# Design review: a minibinder for an MmcQ/YjbR family protein

The target was an MmcQ/YjbR family DNA-binding protein from Actinomycetes.

Target sequence: MPTLADVERLCTALPSVSEGTTFRNRAWFVDKAVFCWVRPFTQADLRRFGDARVPRGDIVGLRTEDLAERDAILSEGVPGLFTIEHLAHHPGYLVELDVVDPARLAAAVEDAWLARAPAPLARTFLDAQR

Starting binder sequence: MKRDRLARVLFFVARYLKLYLSPEAYEAAKAKFKKETGMSLEELFRSGGKIPDDVFEKVIESLKRLKEAAKSLDEERREVLISFFDRAIKLLEE

Structure prediction before any mutation:
Amino acid sequence: MPTLADVERLCTALPSVSEGTTFRNRAWFVDKAVFCWVRPFTQADLRRFGDARVPRGDIVGLRTEDLAERDAILSEGVPGLFTIEHLAHHPGYLVELDVVDPARLAAAVEDAWLARAPAPLARTFLDAQR
Amino acid sequence: MKRDRLARVLFFVARYLKLYLSPEAYEAAKAKFKKETGMSLEELFRSGGKIPDDVFEKVIESLKRLKEAAKSLDEERREVLISFFDRAIKLLEE
């Protein structure tokens, strides 16, 4: 099962990534743009689940370029990828680390970085992948 | 065929085209894709893969035509886009 240490490793392996905080939680930035962050549930979040299953363990958020990308990703139905009503207008989604497949997590982190990276940096990264 | 991957694969296709093509060429590629499949990329993103079989086949055919068109680009862009289109098509055909 992926851990926060795995998330840190995946994020820091990408170009121009720095660690900081957003809303008092650990976050990773490409240049000055957040693309990944730790997202613990608040008490209000927990109440909103009611009797539904509450995702367990560490939760991280991943940015998308826009809501269309988020909707496209979530339509795939991948276990561990989800959102909540509070984030309905936020271009991003949440990942339950205890559930998500490690290879899918790695791809998801890379996708989030690409969504936020400046175009010249993204092109340099993609060129180096060939 | 993996219809549940459709929206994500097409989003990445659009991202690669946007990164490597001029704005004019990017808009032309999107227009051609819509003409060939009958649906815009945005409409396909929202579909979640719930489209007729003949439209899904047209999507794959349109991606193959984009791959062929990429062969006329300069060497730097050609190799990147061809490799990406090959992977995208394979993911949808699995």
């Amino acid at each position: 099962m992926p851990t926060l240490a795995d998330v840190e490793r995946l994020c820091t392996a990408l170009p121009s990534v720095s660690e900081g905080t957003t809303f008092r939680n650990r976050a990773w930035f490409v240049d000055k743009a957040v693309f990944c962050w730790v997202r613990p549930f608040t008490q209000a979040d927990l109440r909103r689940f009611g009797d539904a299953r509450v995702p367990r363990g560490d939760i991280v958020g991943l940015r998308t370029e826009d809501l269309a990308e988020r909707d496209a990703i979530l339509s795939e139905g991948v276990p561990g990828l989800f959102t909540i009503e509070h984030l309905a207008h936020h271009p991003g989604y949440l990942v339950e680390l205890d559930v998500v497949d490690p290879a899918r997590l790695a791809a998801a982190v890379e996708d989030a970085w690409l969504a936020r990276a400046p175009a010249p940096l993204a092109r340099t990264f993609l060129d180096a992948q060939r | 065929m993996k219809r549940d991957r459709l929206a994500r694969v097409l989003f990445f296709v659009a991202r690669y085209l946007k990164l490597y093509l001029s704005p004019e060429a990017y808009e032309a590629a999107k227009a051609k894709f819509k003409k060939e499949t009958g649906m815009s990329l945005e409409e396909l993103f929202r579909s979640g893969g719930k489209i007729p079989d003949d439209v899904f086949e047209k999507v794959i055919e349109s991606l193959k035509r984009l791959k062929e068109a990429a062969k006329s680009l300069d060497e730097e862009r050609r190799e990147v886009l061809i490799s990406f289109f090959d992977r995208a098509i394979k993911l949808l055909e699995e």

All structures and outcomes here were predicted by a model, not measured, and real binding may differ.

## The target's C-terminal region and acidic surface

The first step changed the binder's valine 80 to isoleucine in helix 5, where the valine rested against target Arg130. The mutation was expected to hurt. The model could not place the variant confidently, leaving the cost of one extra methylene group unexplained, and the starting design was kept.

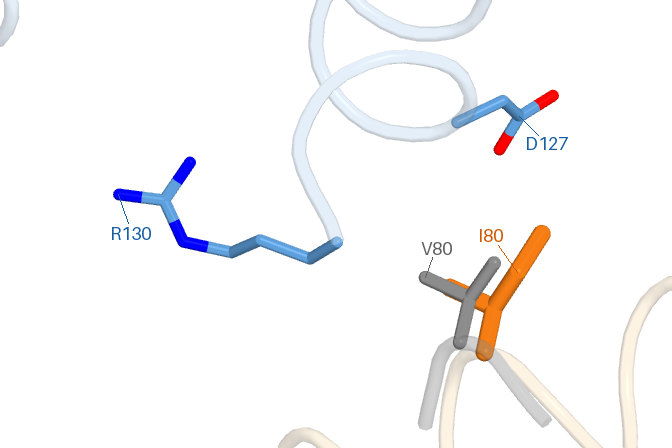
Valine 80 to isoleucine near target Asp127 and Arg130, with the old side chain in gray, the new one in orange and target residues in blue. Throughout, dashed lines are the polar contacts of just the one model drawn; only those that persist from model to model count as bonds in the text.

Step 2 combined leucine 19 to aspartate with valine 80 to alanine. Leu19, in binder helix 1, lay against target Ala119, Ala122 and Arg123, with a backbone hydrogen bond to that arginine, while Val80 met target Arg130. Together the mutations were expected to hurt, and no reliable binding arrangement emerged. A carboxylate may suit the alanine patch poorly, but either change could have been responsible.

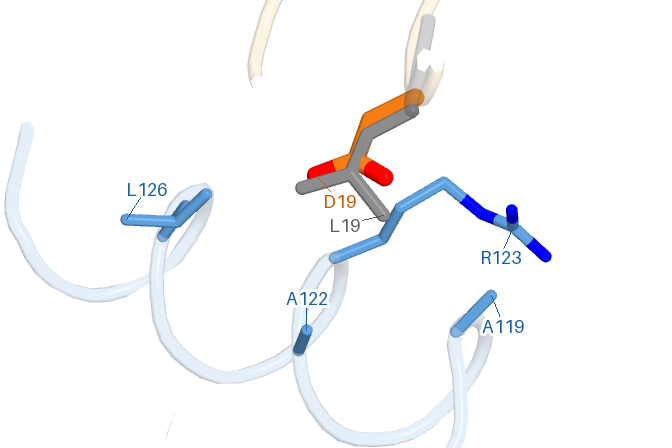
Leucine 19 to aspartate, overlaid on the earlier design's pose beside target Ala119, Ala122 and Arg123.

Next came arginine 8 to tyrosine and tyrosine 20 to methionine, both in helix 1. The binder's Arg8 formed a salt bridge with target Glu76, close to the like charge of Arg104. Its Tyr20 touched target Arg123 and Leu126 and hydrogen-bonded to Asp127. The pair was expected to hurt. Its placement was uncertain, though giving up those polar interactions may have outweighed any relief from repulsion.

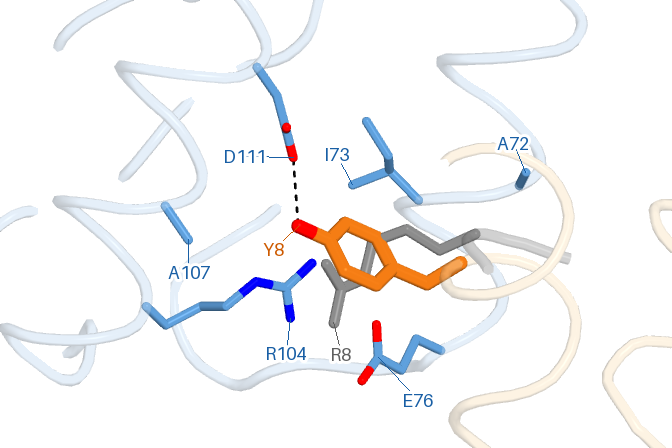
Arginine 8 to tyrosine among target Glu76, Arg104 and Asp111.

Step 4 changed threonine 37 to lysine in binder helix 2, at a position with no consistent target contact. The change was expected to hurt. No dependable pose was found, and the contacts offered no explanation.

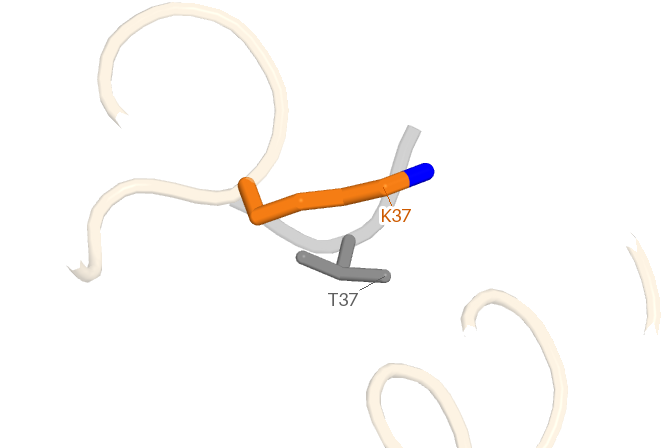
Threonine 37 to lysine, with no target residue near enough to draw.

Arginine 5 to glutamate was then paired with leucine 19 to phenylalanine in helix 1. Binder Arg5 had no regular partner, whereas Leu19 covered the target's alanine patch. The model expected this combination to hurt and left its docking unresolved. The ring may have been too bulky, although the charge reversal was not tested separately.

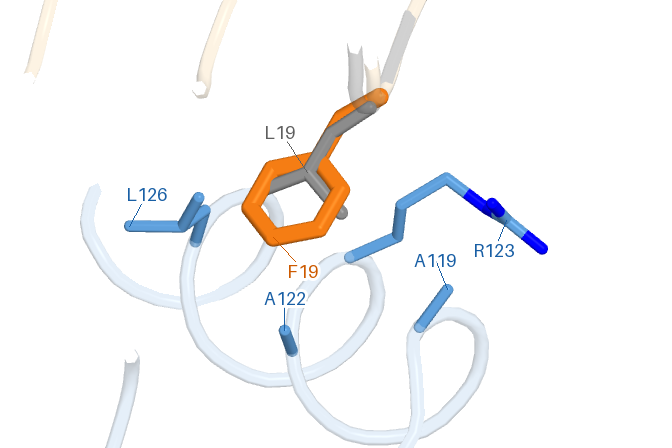
Leucine 19 to phenylalanine, superimposed on the earlier design's pose near target Ala119, Ala122 and Arg123.

Step 6 changed arginine 15 to glutamate in helix 1. The arginine formed a salt bridge with target Glu69, hydrogen-bonded to the backbone of Asp111 and leaned on Leu114. Reversing its charge was expected to hurt, so the starting sequence remained the best design so far. The variant had no trustworthy pose, but a carboxylate here would probably be repelled by the target's nearby acids.

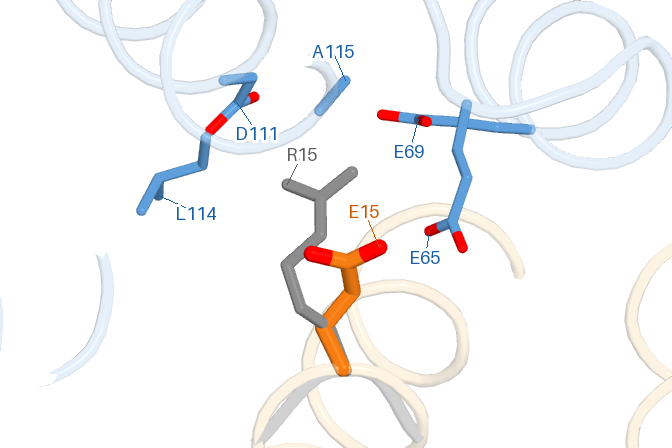
Arginine 15 to glutamate, laid onto the earlier design's pose beside target Glu69, Asp111 and Leu114.

## The target helix around Ala68 and Ala72

Step 7 introduced phenylalanine 11 to isoleucine in helix 1 and phenylalanine 45 to methionine in helix 3. Binder Phe11 rested on target Glu69, while Phe45 only grazed target Ala68 and Ala72. These mutations were expected to help greatly, and both were carried forward.

Ile11 now reached target Glu69, Ala72 and Ile73, and Met45 settled against both alanines. The binder's Glu42 and Arg46 also met target Ala68, and its Phe12 reached target Leu114, although its Arg8 lost the bridge to target Glu76. Replacing rigid rings with branched or flexible side chains plausibly let the helices fit more closely, but the step did not separate the two contributions.

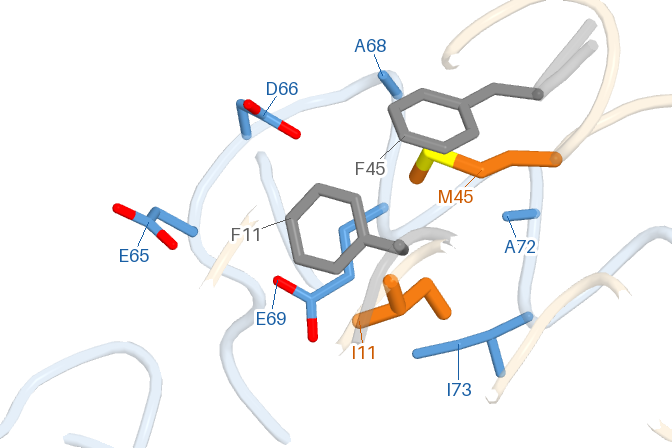
Phenylalanine 11 to isoleucine and phenylalanine 45 to methionine, facing target Ala68, Glu69, Ala72 and Ile73.

## The Ala119 and Ala122 patch and the acidic sites

Leucine 19 to histidine was tried with arginine 46 to leucine. Binder Leu19 still covered its alanine patch, and Arg46, in helix 3, touched target Ala68 and formed a salt bridge with Asp71. Against the best design so far, this was expected to hurt badly. The complex could not be modelled with confidence. A more polar residue at 19, the missing charge at 46, or both may have been the cause.

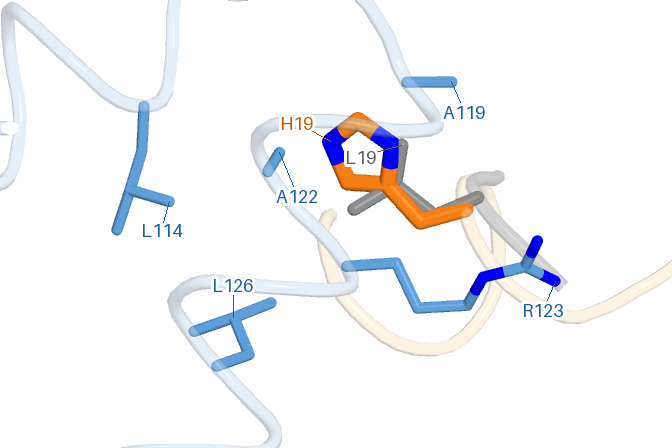
Leucine 19 to histidine near target Ala119, Ala122 and Arg123.

Step 9 made two helix 1 mutations, phenylalanine 12 to arginine and leucine 19 to glutamate. Phe12 lay against target Asp111 and Leu114, and Leu19 against target Ala119, Ala122 and Arg123. The pair was expected to hurt substantially.

Arg12 nevertheless formed salt bridges with target Glu110 and Asp111, and Glu19 formed one with target Arg123. However, position 19 left the alanines, binder Ile11 lost target Ala72, and binder Arg8 lost a bridge it had been making to target Asp111. The new ion pairs apparently could not replace the nonpolar packing, perhaps because charged groups are costly to remove from water.

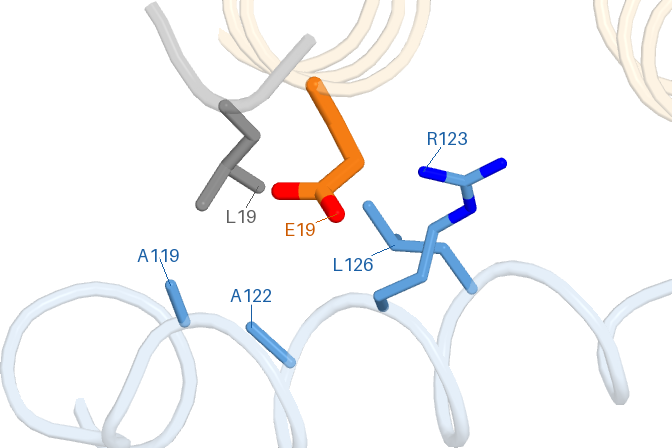
Leucine 19 to glutamate beside target Ala119, Ala122, Arg123 and Leu126.

## The loop at target Glu65 and Asp66

Step 10 changed alanine 14 to arginine in helix 1, where the alanine had no lasting contact with the target. This was expected to help, and it joined Ile11 and Met45 in the best design so far. Arg14 formed a salt bridge with target Asp66. The likely benefit was that a long, positive side chain reached the acidic loop without sacrificing existing contacts.

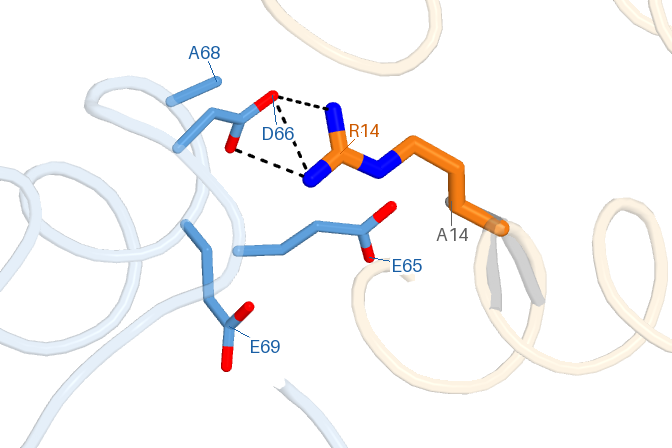
Alanine 14 to arginine near target Glu65, Asp66 and Glu69.

## The edge at target Arg130

In helix 5, serine 83 to glutamate replaced a residue that touched target Arg130. It was expected to make little difference and was not kept. Glu83 formed a salt bridge with that arginine, and binder Met45 picked up target Glu69. An ion pair at the target's chain end may be too exposed and mobile to add much.

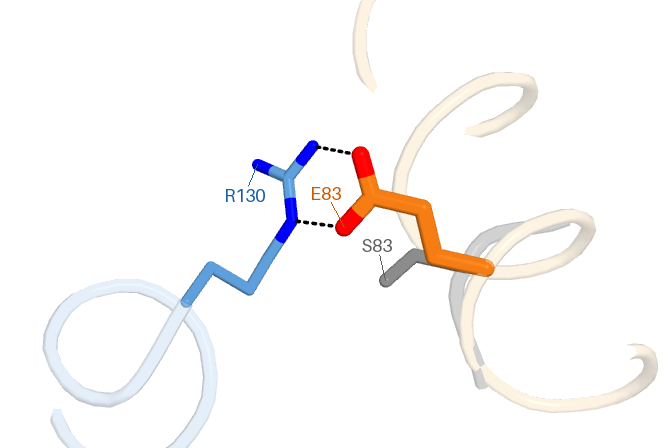
Serine 83 to glutamate beside target Arg130.

Further along that helix, arginine 87 to glutamate altered a position without a stable target partner. The mutation was expected neither to help nor to hurt, and was set aside. Glu87 bridged to target Arg130, which now lay against binder Phe84 instead of Val80, suggesting a rearrangement with no net gain.

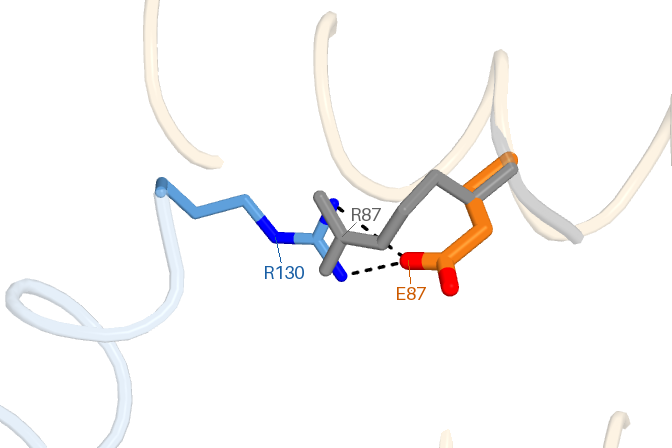
Arginine 87 to glutamate near target Arg130.

## Aromatic contacts with target Leu126 and Leu114

Step 13 changed tyrosine 16 to valine in helix 1, removing a ring that rested on target Leu126. No appreciable effect was expected, and the tyrosine stayed. Val16 made no persistent contact, but binder Phe84 moved against target Leu126, possibly compensating. Contacts also shifted at binder positions 8, 11 and 12.

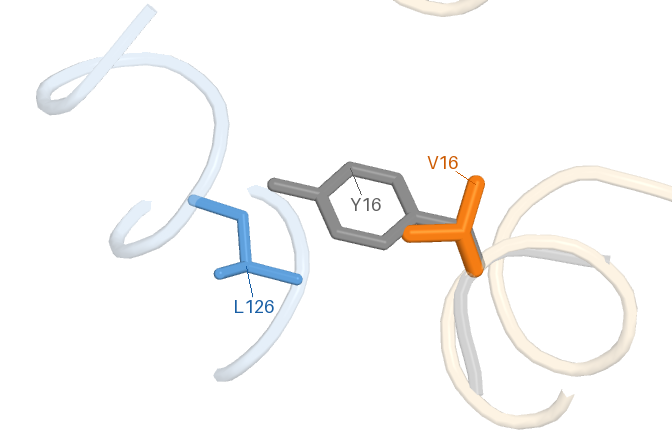
Tyrosine 16 to valine beside target Leu126.

Phenylalanine 12 to tyrosine then added a hydroxyl to the ring lying on target Asp111 and Leu114. The expected effect was neutral, so the phenylalanine was retained. Tyr12 preserved the packing and hydrogen-bonded to target Asp111, a bond that may merely have replaced one with water.

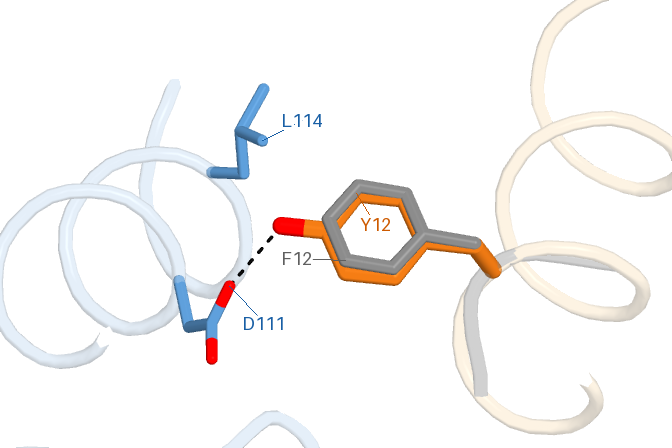
Phenylalanine 12 to tyrosine against target Asp111 and Leu114.

## The margins of the interface

Step 15 paired threonine 37 to valine with arginine 46 to histidine. Binder Thr37 had no steady partner, while Arg46 touched target Ala68 and paired with Asp71. The design was expected to fare about the same, and neither mutation was adopted. Val37 stayed clear of the target, and His46 lay against target Leu67 and Ala68 with a hydrogen bond to Asp71, perhaps standing in for the salt bridge.

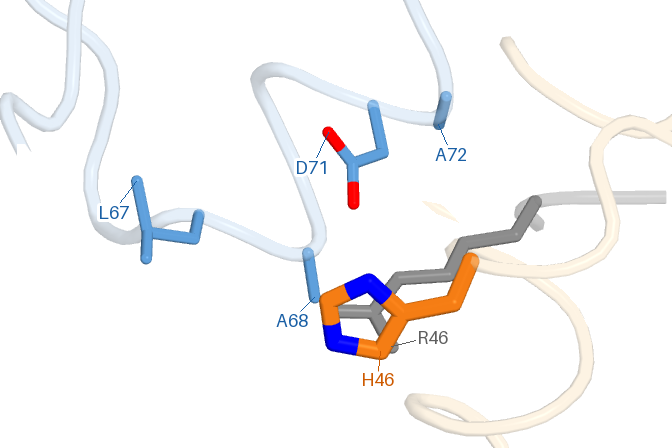
Arginine 46 to histidine near target Leu67, Ala68 and Asp71.

Aspartate 4 to proline, early in helix 1, was combined with serine 83 to glutamate. The aspartate only brushed target Glu76, and the serine touched target Arg130. Little change was expected, and the best design so far stood. Pro4 had no consistent contact, Glu83 again bridged to target Arg130, and binder Tyr20 lost its hydrogen bond to the backbone of target Arg123. The extra bridge again seemed to offer little.

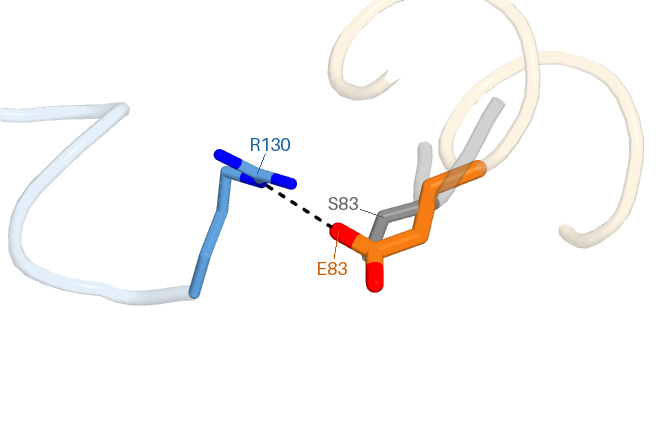
Serine 83 to glutamate facing target Arg130.

## Binder helix 3 against target Ala68 and Ala72

Step 17 changed methionine 45 to asparagine, where the methionine spanned target Ala68 and Ala72. This single mutation was expected to hurt severely and was discarded. Asn45 kept only the contact with target Ala72. The shorter, polar amide probably could not cover this nonpolar surface.

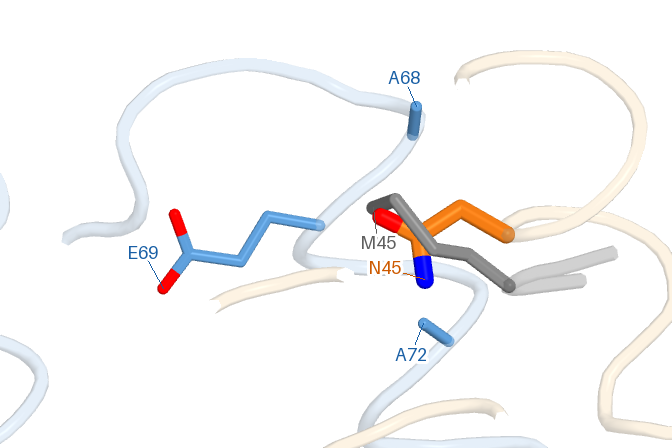
Methionine 45 to asparagine beside target Ala68, Glu69 and Ala72.

Step 18 combined methionine 45 to phenylalanine with glutamate 79 to lysine. The methionine covered the same alanines, and the glutamate, in helix 5, formed a salt bridge with target Arg130. The model expected the pair to hurt greatly, and it was not kept.

Phe45 still touched both alanines, but binder Ala7, Ile11 and Arg46 lost their packing against target Ala72, Ile73 and Asp71, respectively. Lys79 put a positive charge beside target Arg130. The ring may have propped the helices apart, consistent with step 7, though charge repulsion could also have caused the loss.

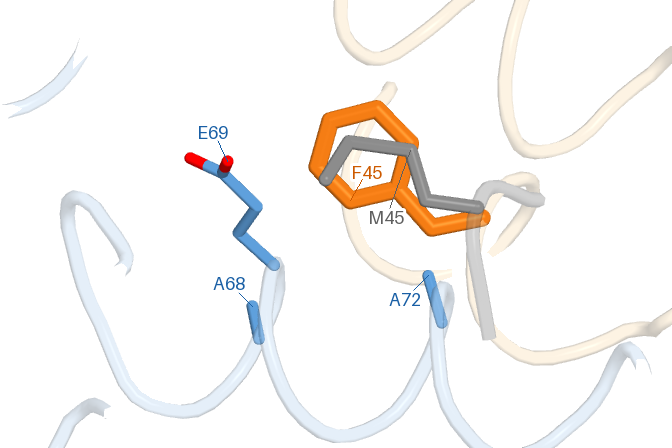
Methionine 45 to phenylalanine near target Ala68, Glu69 and Ala72.

## The whole interface

The best design overall came from step 10 and carried phenylalanine 11 to isoleucine, alanine 14 to arginine and phenylalanine 45 to methionine. Together these were expected to help greatly relative to the start, and the interface was predicted with confidence.

Final binder sequence: MKRDRLARVLIFVRRYLKLYLSPEAYEAAKAKFKKETGMSLEELMRSGGKIPDDVFEKVIESLKRLKEAAKSLDEERREVLISFFDRAIKLLEE

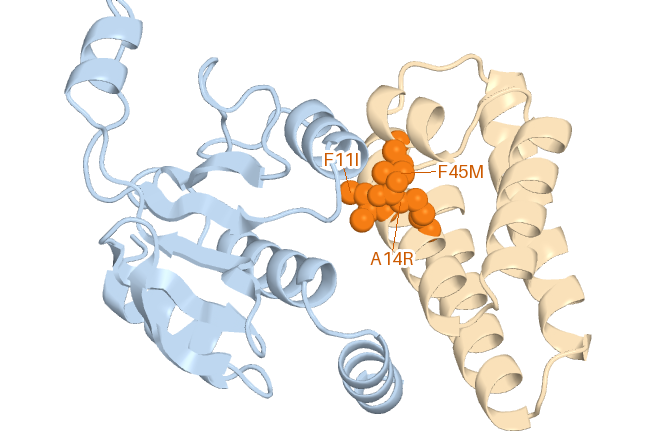
The final complex, with the target in pale blue, the binder in pale orange and side chains that differ from the start as orange spheres.

The predictions favored nonpolar, nonaromatic side chains against the target's alanine-bearing surfaces: binder Ile11 and Met45 on the target helix from Ala68 to Ile73, and binder Leu19 on target Ala119 and Ala122. The evidence was most direct for position 45, since 11 and 19 were only changed alongside other mutations.

Around this packing, the predictions favored positive binder residues facing target acids, especially Arg15 toward Glu69 and Arg14 toward Asp66. Binder Lys18 also paired with target Glu65 but was never varied. The binder tolerated tyrosine at 12, valine at 16 and histidine at 46, while extra salt bridges to target Arg130 brought no expected gain. The predictions argued against a short polar residue at 45 or an acid at 15 and, less certainly, against a ring at 45, a positive charge at 79, or trading the packing of Leu19 for a polar or aromatic group.